The target is a calponin-homology (CH) domain-containing protein from the Guinea worm, *Dracunculus medinensis*; the sequence may represent just one domain of it.

Target sequence: MQADLLIAVKVANDFKTEAQQEILKLSDKINELQKRRHSSRRNALLHWAKKIIANQYSQLDVTNFSSDWADGRALCFLFSAFFPKKIDIIGNLNAEKCVELALKTGQEVGVSVNLSVPDFVREDRPDWTIIMKYILNVYYIVSDLGKYTNM

The starting design is a 64-residue minibinder: PRRSFHELAEDALNLAARDPDPDSPERQAIFAEVRRRYAESQGRGGGAQAADDRRLYEELLRNL

Co-folded model of the target and the binder:
Amino acid sequence: MQADLLIAVKVANDFKTEAQQEILKLSDKINELQKRRHSSRRNALLHWAKKIIANQYSQLDVTNFSSDWADGRALCFLFSAFFPKKIDIIGNLNAEKCVELALKTGQEVGVSVNLSVPDFVREDRPDWTIIMKYILNVYYIVSDLGKYTNM
Amino acid sequence: PRRSFHELAEDALNLAARDPDPDSPERQAIFAEVRRRYAESQGRGGGAQAADDRRLYEELLRNL
Repeated sequence: MQADLLIAVKVANDFKTEAQQEILKLSDKINELQKRRHSSRRNALLHWAKKIIANQYSQLDVTNFSSDWADGRALCFLFSAFFPKKIDIIGNLNAEKCVELALKTGQEVGVSVNLSVPDFVREDRPDWTIIMKYILNVYYIVSDLGKYTNM
Repeated sequence: PRRSFHELAEDALNLAARDPDPDSPERQAIFAEVRRRYAESQGRGGGAQAADDRRLYEELLRNL
């Protein structure tokens, strides 16, 4: 009688402990999912690019992956932050020439996403998904660069 | 002249980033328009434009 009751209490306590641990795991997962929802990959990449470009040229405020990239200046300033010896941003380039310079620089530093001038210079906004993919590739390249002192 | 699907999708993402309330009337309206435009695009069959719109819609969902 008393031994059976003691075993039953032990089993109930073990079950309670396991349930409490599972609640904590689920709570942690919910918190991580909420963080991911508020810090989407797109938003994080946009804020990264915005900060770097504004530091290079404070008059450029990048708020999207479309119209703000269309004239090539944002991309040129992004590259100039990490590869100043490979890109010379002298004012007076038209949009086509500015995009050509940016894309040439990207190829030289190893960007594997192939874009062309018509992807940027258009009647309508550039496709944000292809611009974002390109900028993500740039981000990965320059994140690895932090292991080296030069390019 | 209406926004293209990729422009509409970007506008929806930018709105969601500024307005965290998924039940706000503005968010509800833009995502309803996204879904309507996507359904119209897919209803025309499997052309290159429909495939591109599917790619765009998947990227939109991935980045919400």

The target's site combines helical residues (R41, R42, N43, L46, W128, T129, M132) with loop residues (S40, T63 to S66, R125 to D127). The binder faces it with helices 1 and 3. Every structure and outcome here is computed, and none is measured in an assay. Each variant carries one binder mutation and is compared with the incumbent, the best design so far, initially the starting design.

## L13I

L13I, in helix 1, brings a large predicted loss. The binder's leucine rests against target R42 and W128, whereas the variant has no reliable pose. Isoleucine is equally hydrophobic but branches closer to the backbone, so the shape of this contact probably matters.

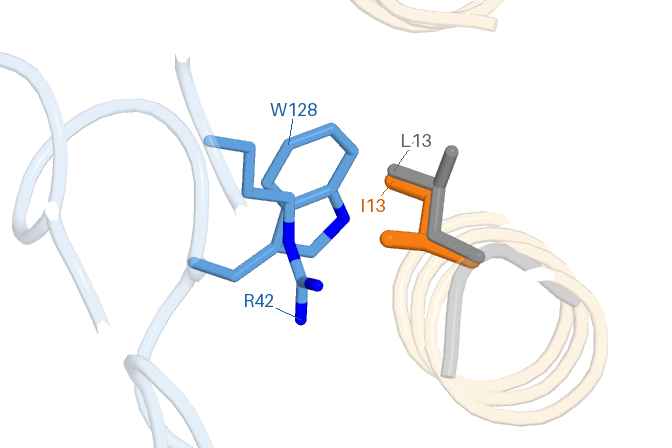
L13I overlaid on the incumbent's pose near target R42 and W128, with the old side chain gray, the new one orange and target residues blue. The close-ups each come from a single predicted structure, whose polar contacts are dashed; the text counts only contacts that most of the models share.

## E10K

With E10K in helix 1, the modelled interface deteriorates sharply. The glutamate forms salt bridges with target R42 and R125, hydrogen-bonds to S66 and the F65 backbone, and lies against W128. The variant cannot be placed with confidence, plausibly because lysine brings a positive charge between two arginines and cannot accept those hydrogen bonds.

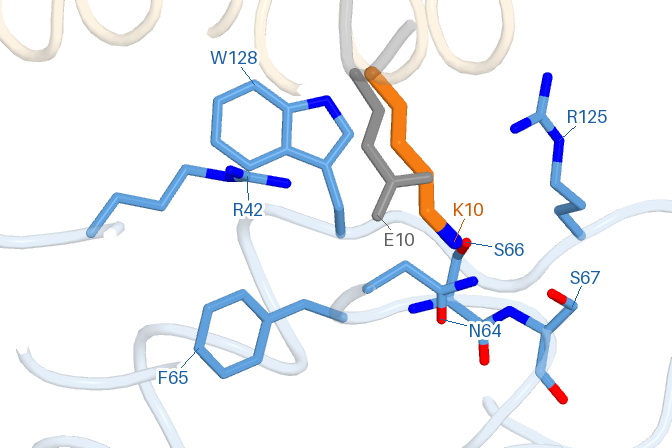
E10K overlaid on the incumbent's pose, with target R42, N64 to S67, R125 and W128.

## D11S

D11S scores far below the incumbent. The aspartate, on helix 1, pairs with target R125. Serine is shorter and neutral, and the loss of that salt bridge may be why no convincing binding mode emerges.

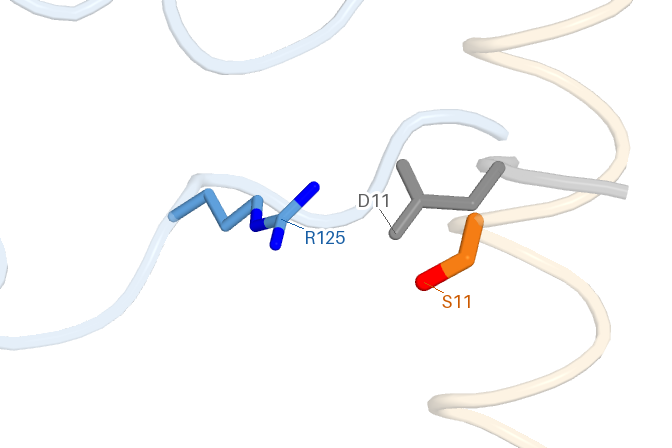
D11S beside target R125.

## N63G

N63G, in helix 3, is predicted to destabilize the complex greatly. The asparagine leans on target R42 and hydrogen-bonds to its backbone. Glycine has no side chain for either job and tends to loosen helices; both effects could contribute to the variant's uncertain placement.

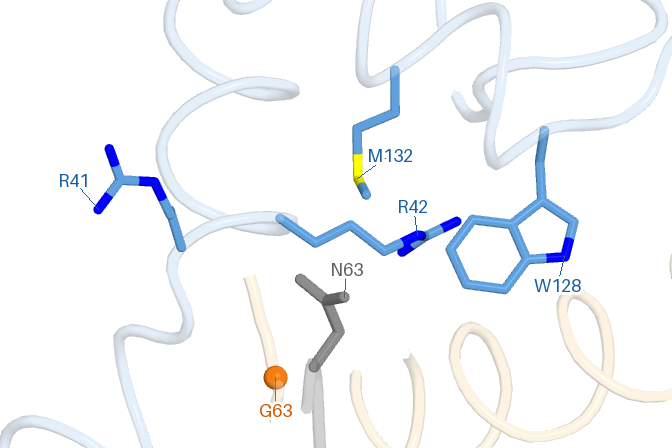
N63G overlaid on the incumbent's pose, with target R41, R42, W128 and M132.

## R55N

A large predicted loss follows R55N in helix 3. The arginine makes a salt bridge with target D127 and a hydrogen bond with T129. Asparagine leaves the pose unresolved, presumably because it lacks both the charge and the reach.

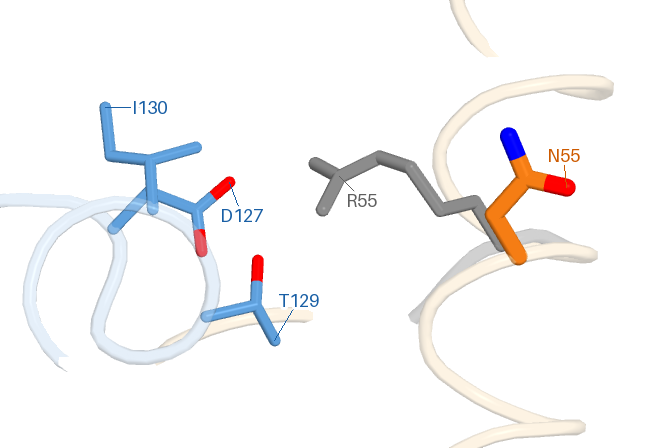
R55N overlaid on the incumbent's pose, with target D127, T129 and I130.

## D11E

D11E scores far below the incumbent, with no dependable pose. Glutamate keeps the charge that aspartate offers target R125 but adds a methylene group. Together with D11S, this suggests that the position needs a carboxylate at a particular distance from the backbone.

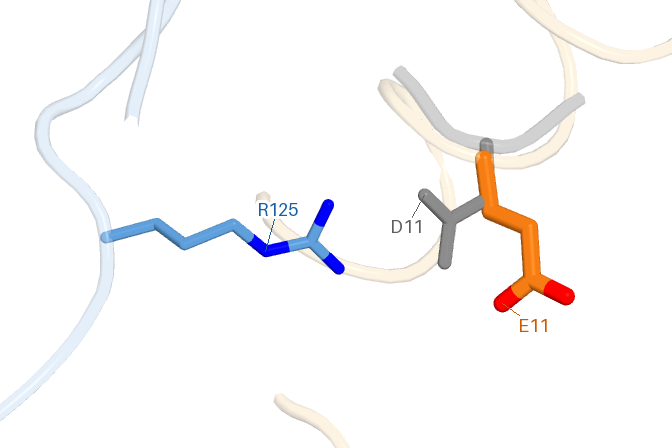
D11E overlaid on the incumbent's pose beside target R125.

## L64I

The modelled interface deteriorates severely with L64I, at the binder's C-terminus. This loop leucine only grazes target S40, yet the isoleucine variant has no trustworthy placement. The contacts do not explain the result.

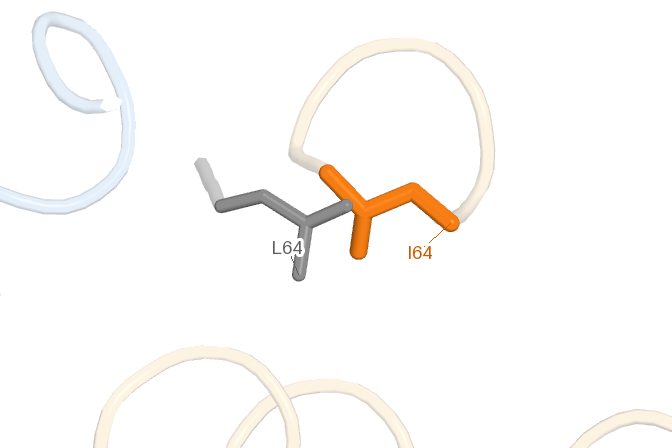
L64I, with no target residue close enough to be drawn.

## E7Q

E7Q, in helix 1, gives a large predicted loss. The glutamate lies along target R125, forming a salt bridge and hydrogen bonds that involve both backbones, though it also sits near the like-charged D124. Glutamine keeps the size, removes the charge and yields no clear pose. Attraction to the arginine seems to outweigh repulsion from the aspartate.

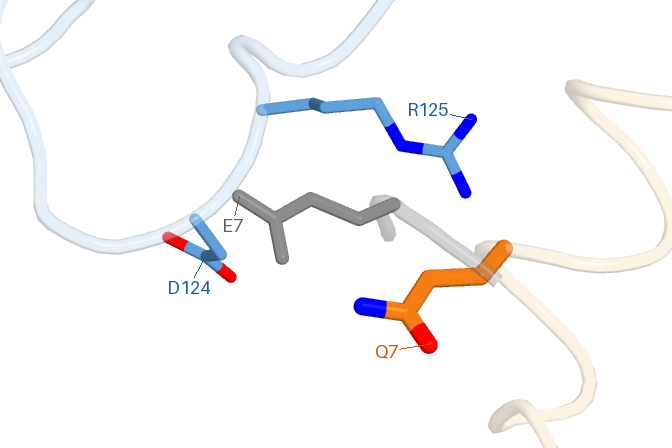
E7Q with target D124 and R125.

## L60V

L60V is predicted to destabilize the complex substantially. The helix 3 leucine only brushes target W128, too little to explain why the variant finds no settled position. Valine is smaller and less suited to helices, so the binder's own fold may be involved.

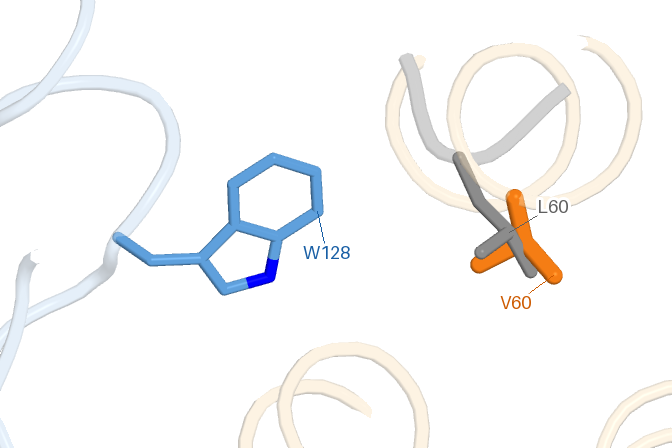
L60V overlaid on the incumbent's pose near target W128.

## L13A

L13A falls far below the incumbent in the prediction, without a credible pose. Alanine suits a helix but removes most of the surface that leucine presents to target R42 and W128. With L13I, this implies that both bulk and shape count here.

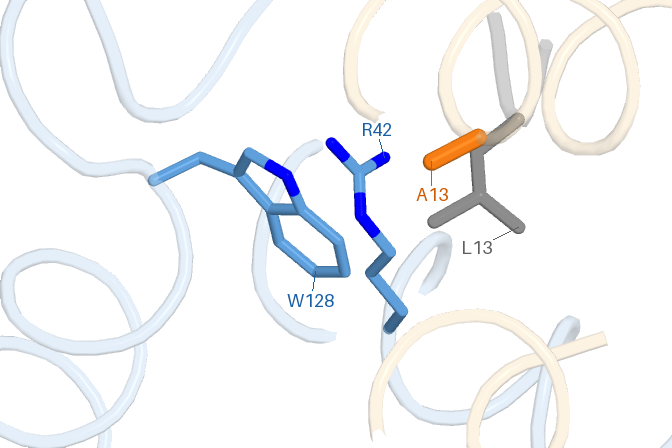
L13A with target R42 and W128.

## H6N

H6N, in helix 1, brings a large predicted gain and becomes the incumbent. Histidine rests on target R125 and hydrogen-bonds to its backbone. Asparagine instead lies against target D127 and hydrogen-bonds to it, while the binder's backbone keeps its bond to W128.

The pose shifts, and binder E10 loses its salt bridge with target R125. The smaller amide may let helix 1 sit more comfortably against this loop, although the new bond and the shift cannot be credited separately. Subsequent variants carry H6N.

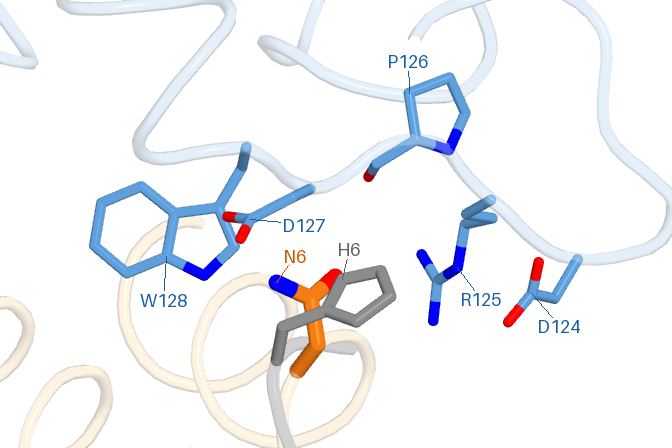
H6N with target D124, R125, P126, D127 and W128.

## N63D

N63D scores below the new incumbent. There, the asparagine retains its contacts with target R42, and its backbone hydrogen-bonds to S40. Aspartate only skims target S39 and R42, perhaps because it cannot donate a side-chain hydrogen bond as the amide does.

The binder moves: its E10 regains the salt bridge with target R125 and its L56 meets W128, while its E59 leaves that tryptophan. The added contacts apparently do not compensate.

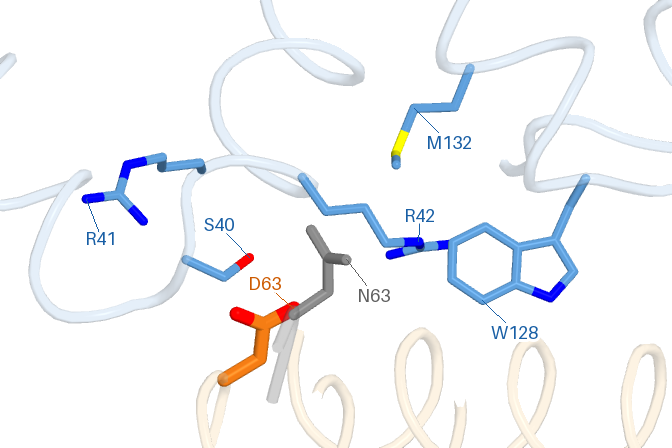
N63D with target S40, R41, R42, W128 and M132.

## E59K

With E59K in helix 3, the modelled interface deteriorates greatly. The glutamate lies against target W128 and T129, while the lysine variant has no reliable placement. No salt bridge with the target is at stake, so altered packing or repulsion from the binder's own R55, one turn away, are only possibilities.

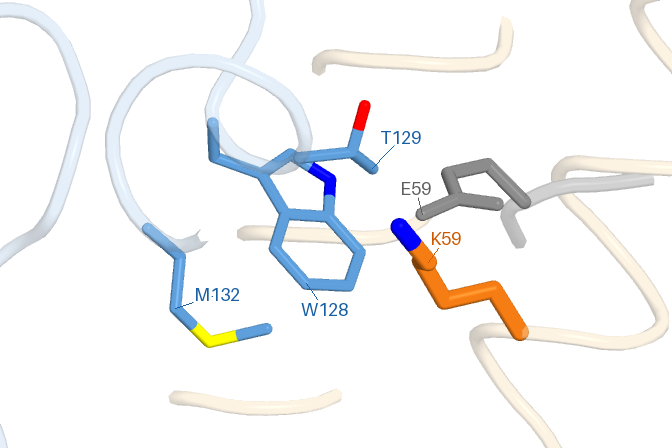
E59K with target W128, T129 and M132.

## N14E

N14E produces a large predicted loss. The helix 1 asparagine hydrogen-bonds to target R42. Glutamate might seem a natural partner for arginine, yet the pose becomes uncertain. It may be too long, or crowd negative charge beside binder E10 and D11.

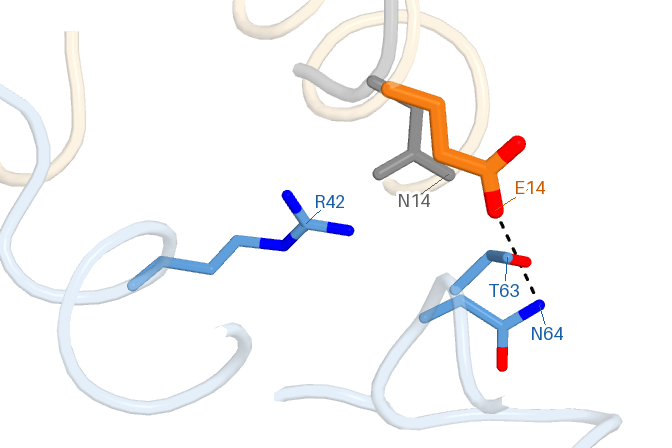
N14E with target R42, T63 and N64.

## N63Y

N63Y is predicted to destabilize the complex strongly. Tyrosine settles against target M132, giving up the asparagine's contacts with S40 and R42. The pose shifts, and binder E59 comes off target W128. Glycine, aspartate and tyrosine all fare worse here, pointing to a need for a compact amide that can bond to the target's backbone.

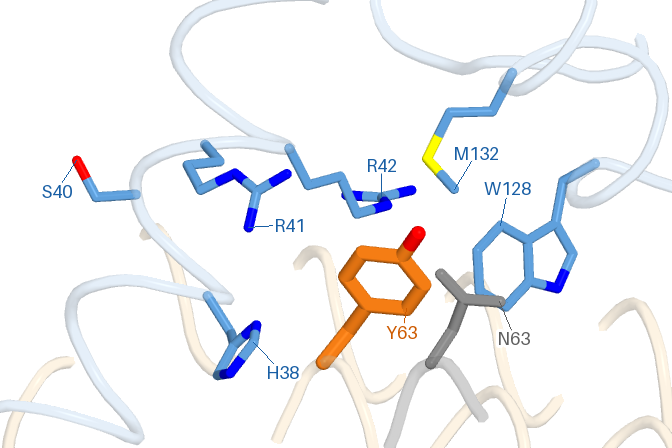
N63Y with target H38, S40, R41, R42, W128 and M132.

## E10S

E10S scores far below the incumbent and has no convincing pose. Serine is neutral and probably too short to replace the glutamate's salt bridge with target R42, its hydrogen bonds to F65 and S66, or its contact with W128. Since removing the charge is costly as well as reversing it, the carboxylate itself appears valuable.

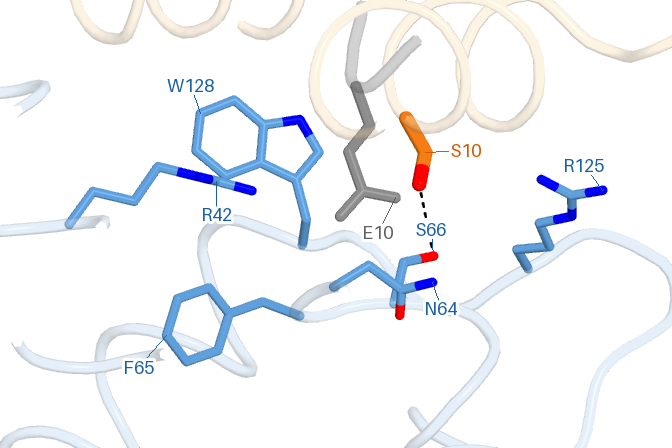
E10S with target R42, N64, F65, S66, R125 and W128.

## E7P

A large predicted loss accompanies E7P, and the binder's placement is unclear. Like glutamine, proline cannot form the glutamate's salt bridge with target R125. It also lacks a backbone NH and may distort helix 1 where it meets that residue.

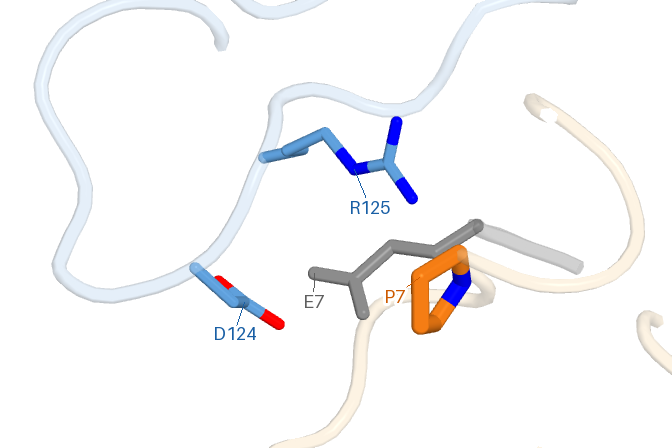
E7P overlaid on the incumbent's pose, with target D124 and R125.

## L60R

The modelled interface deteriorates markedly with L60R, leaving no dependable pose. As with L60V, the leucine's faint contact with target W128 offers little explanation. Both results would fit a role for leucine in supporting the binder's fold.

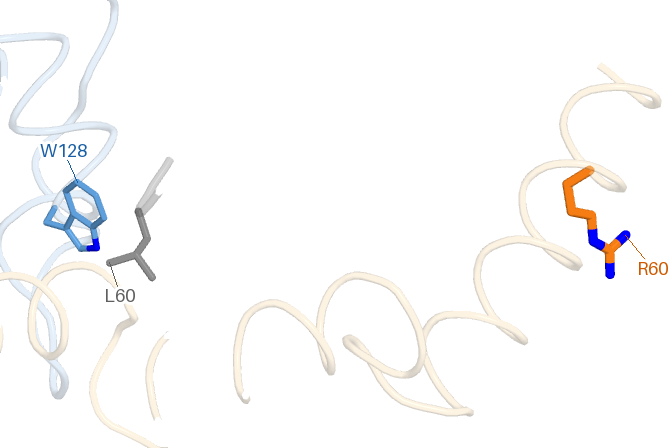
L60R overlaid on the incumbent's pose near target W128.

## A9T

A9T, in helix 1, gives a predicted gain and becomes the incumbent. Alanine scarcely reaches target W128, whereas threonine hydrogen-bonds to it. Binder N6 also trades its bond with target D127 for hydrogen bonds to the backbone of R125, P126 and W128. The benefit probably reflects both the added hydroxyl and this rearrangement.

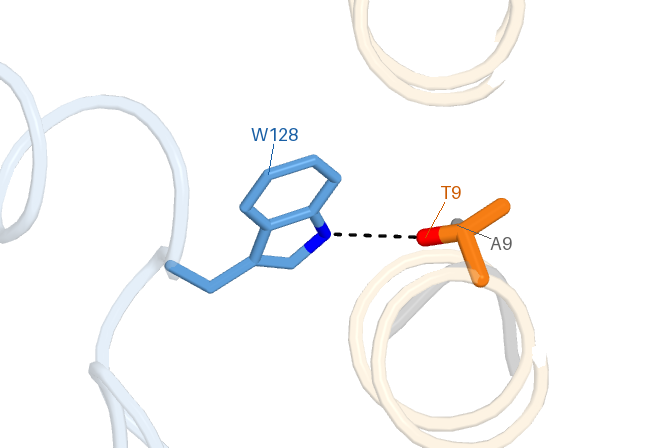
A9T beside target W128.

## What the target wants

The best design overall is H6N/A9T, which scores far above the start and has a confidently modelled interface.

Final sequence: PRRSFNELTEDALNLAARDPDPDSPERQAIFAEVRRRYAESQGRGGGAQAADDRRLYEELLRNL

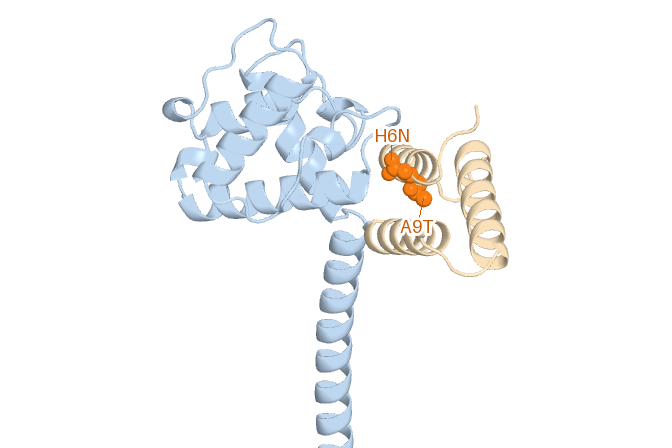
The final complex, with the target pale blue, the binder pale orange and the side chains that differ from the start as orange spheres.

The predictions favor a binder that surrounds target W128 and satisfies the flanking R42 and R125. On helix 1, they favor asparagine at position 6, bonding to the target's backbone, and threonine at 9, bonding to W128. Binder E7 and D11 supply negative charge for target R125, while binder E10 engages R42, F65 and S66. Position 13 suits leucine, against target R42 and W128, and position 14 suits a neutral amide, bonding to R42 and the T63 backbone.

On helix 3, the predictions favor arginine at 55 for target D127 and T129, glutamate at 59 against W128 and T129, and asparagine at 63 for the R42 backbone. Binder L56 adds packing on target W128, though it is never varied. Binder L60 and L64 are best retained, for reasons their contacts leave open.

The changes to avoid are removing or reversing these charges, adding an acid at binder position 14 or 63 merely because an arginine is near, and assuming that similar side chains are interchangeable. Even D11E and L13I carry large predicted losses, so length and branching appear to matter alongside charge and polarity.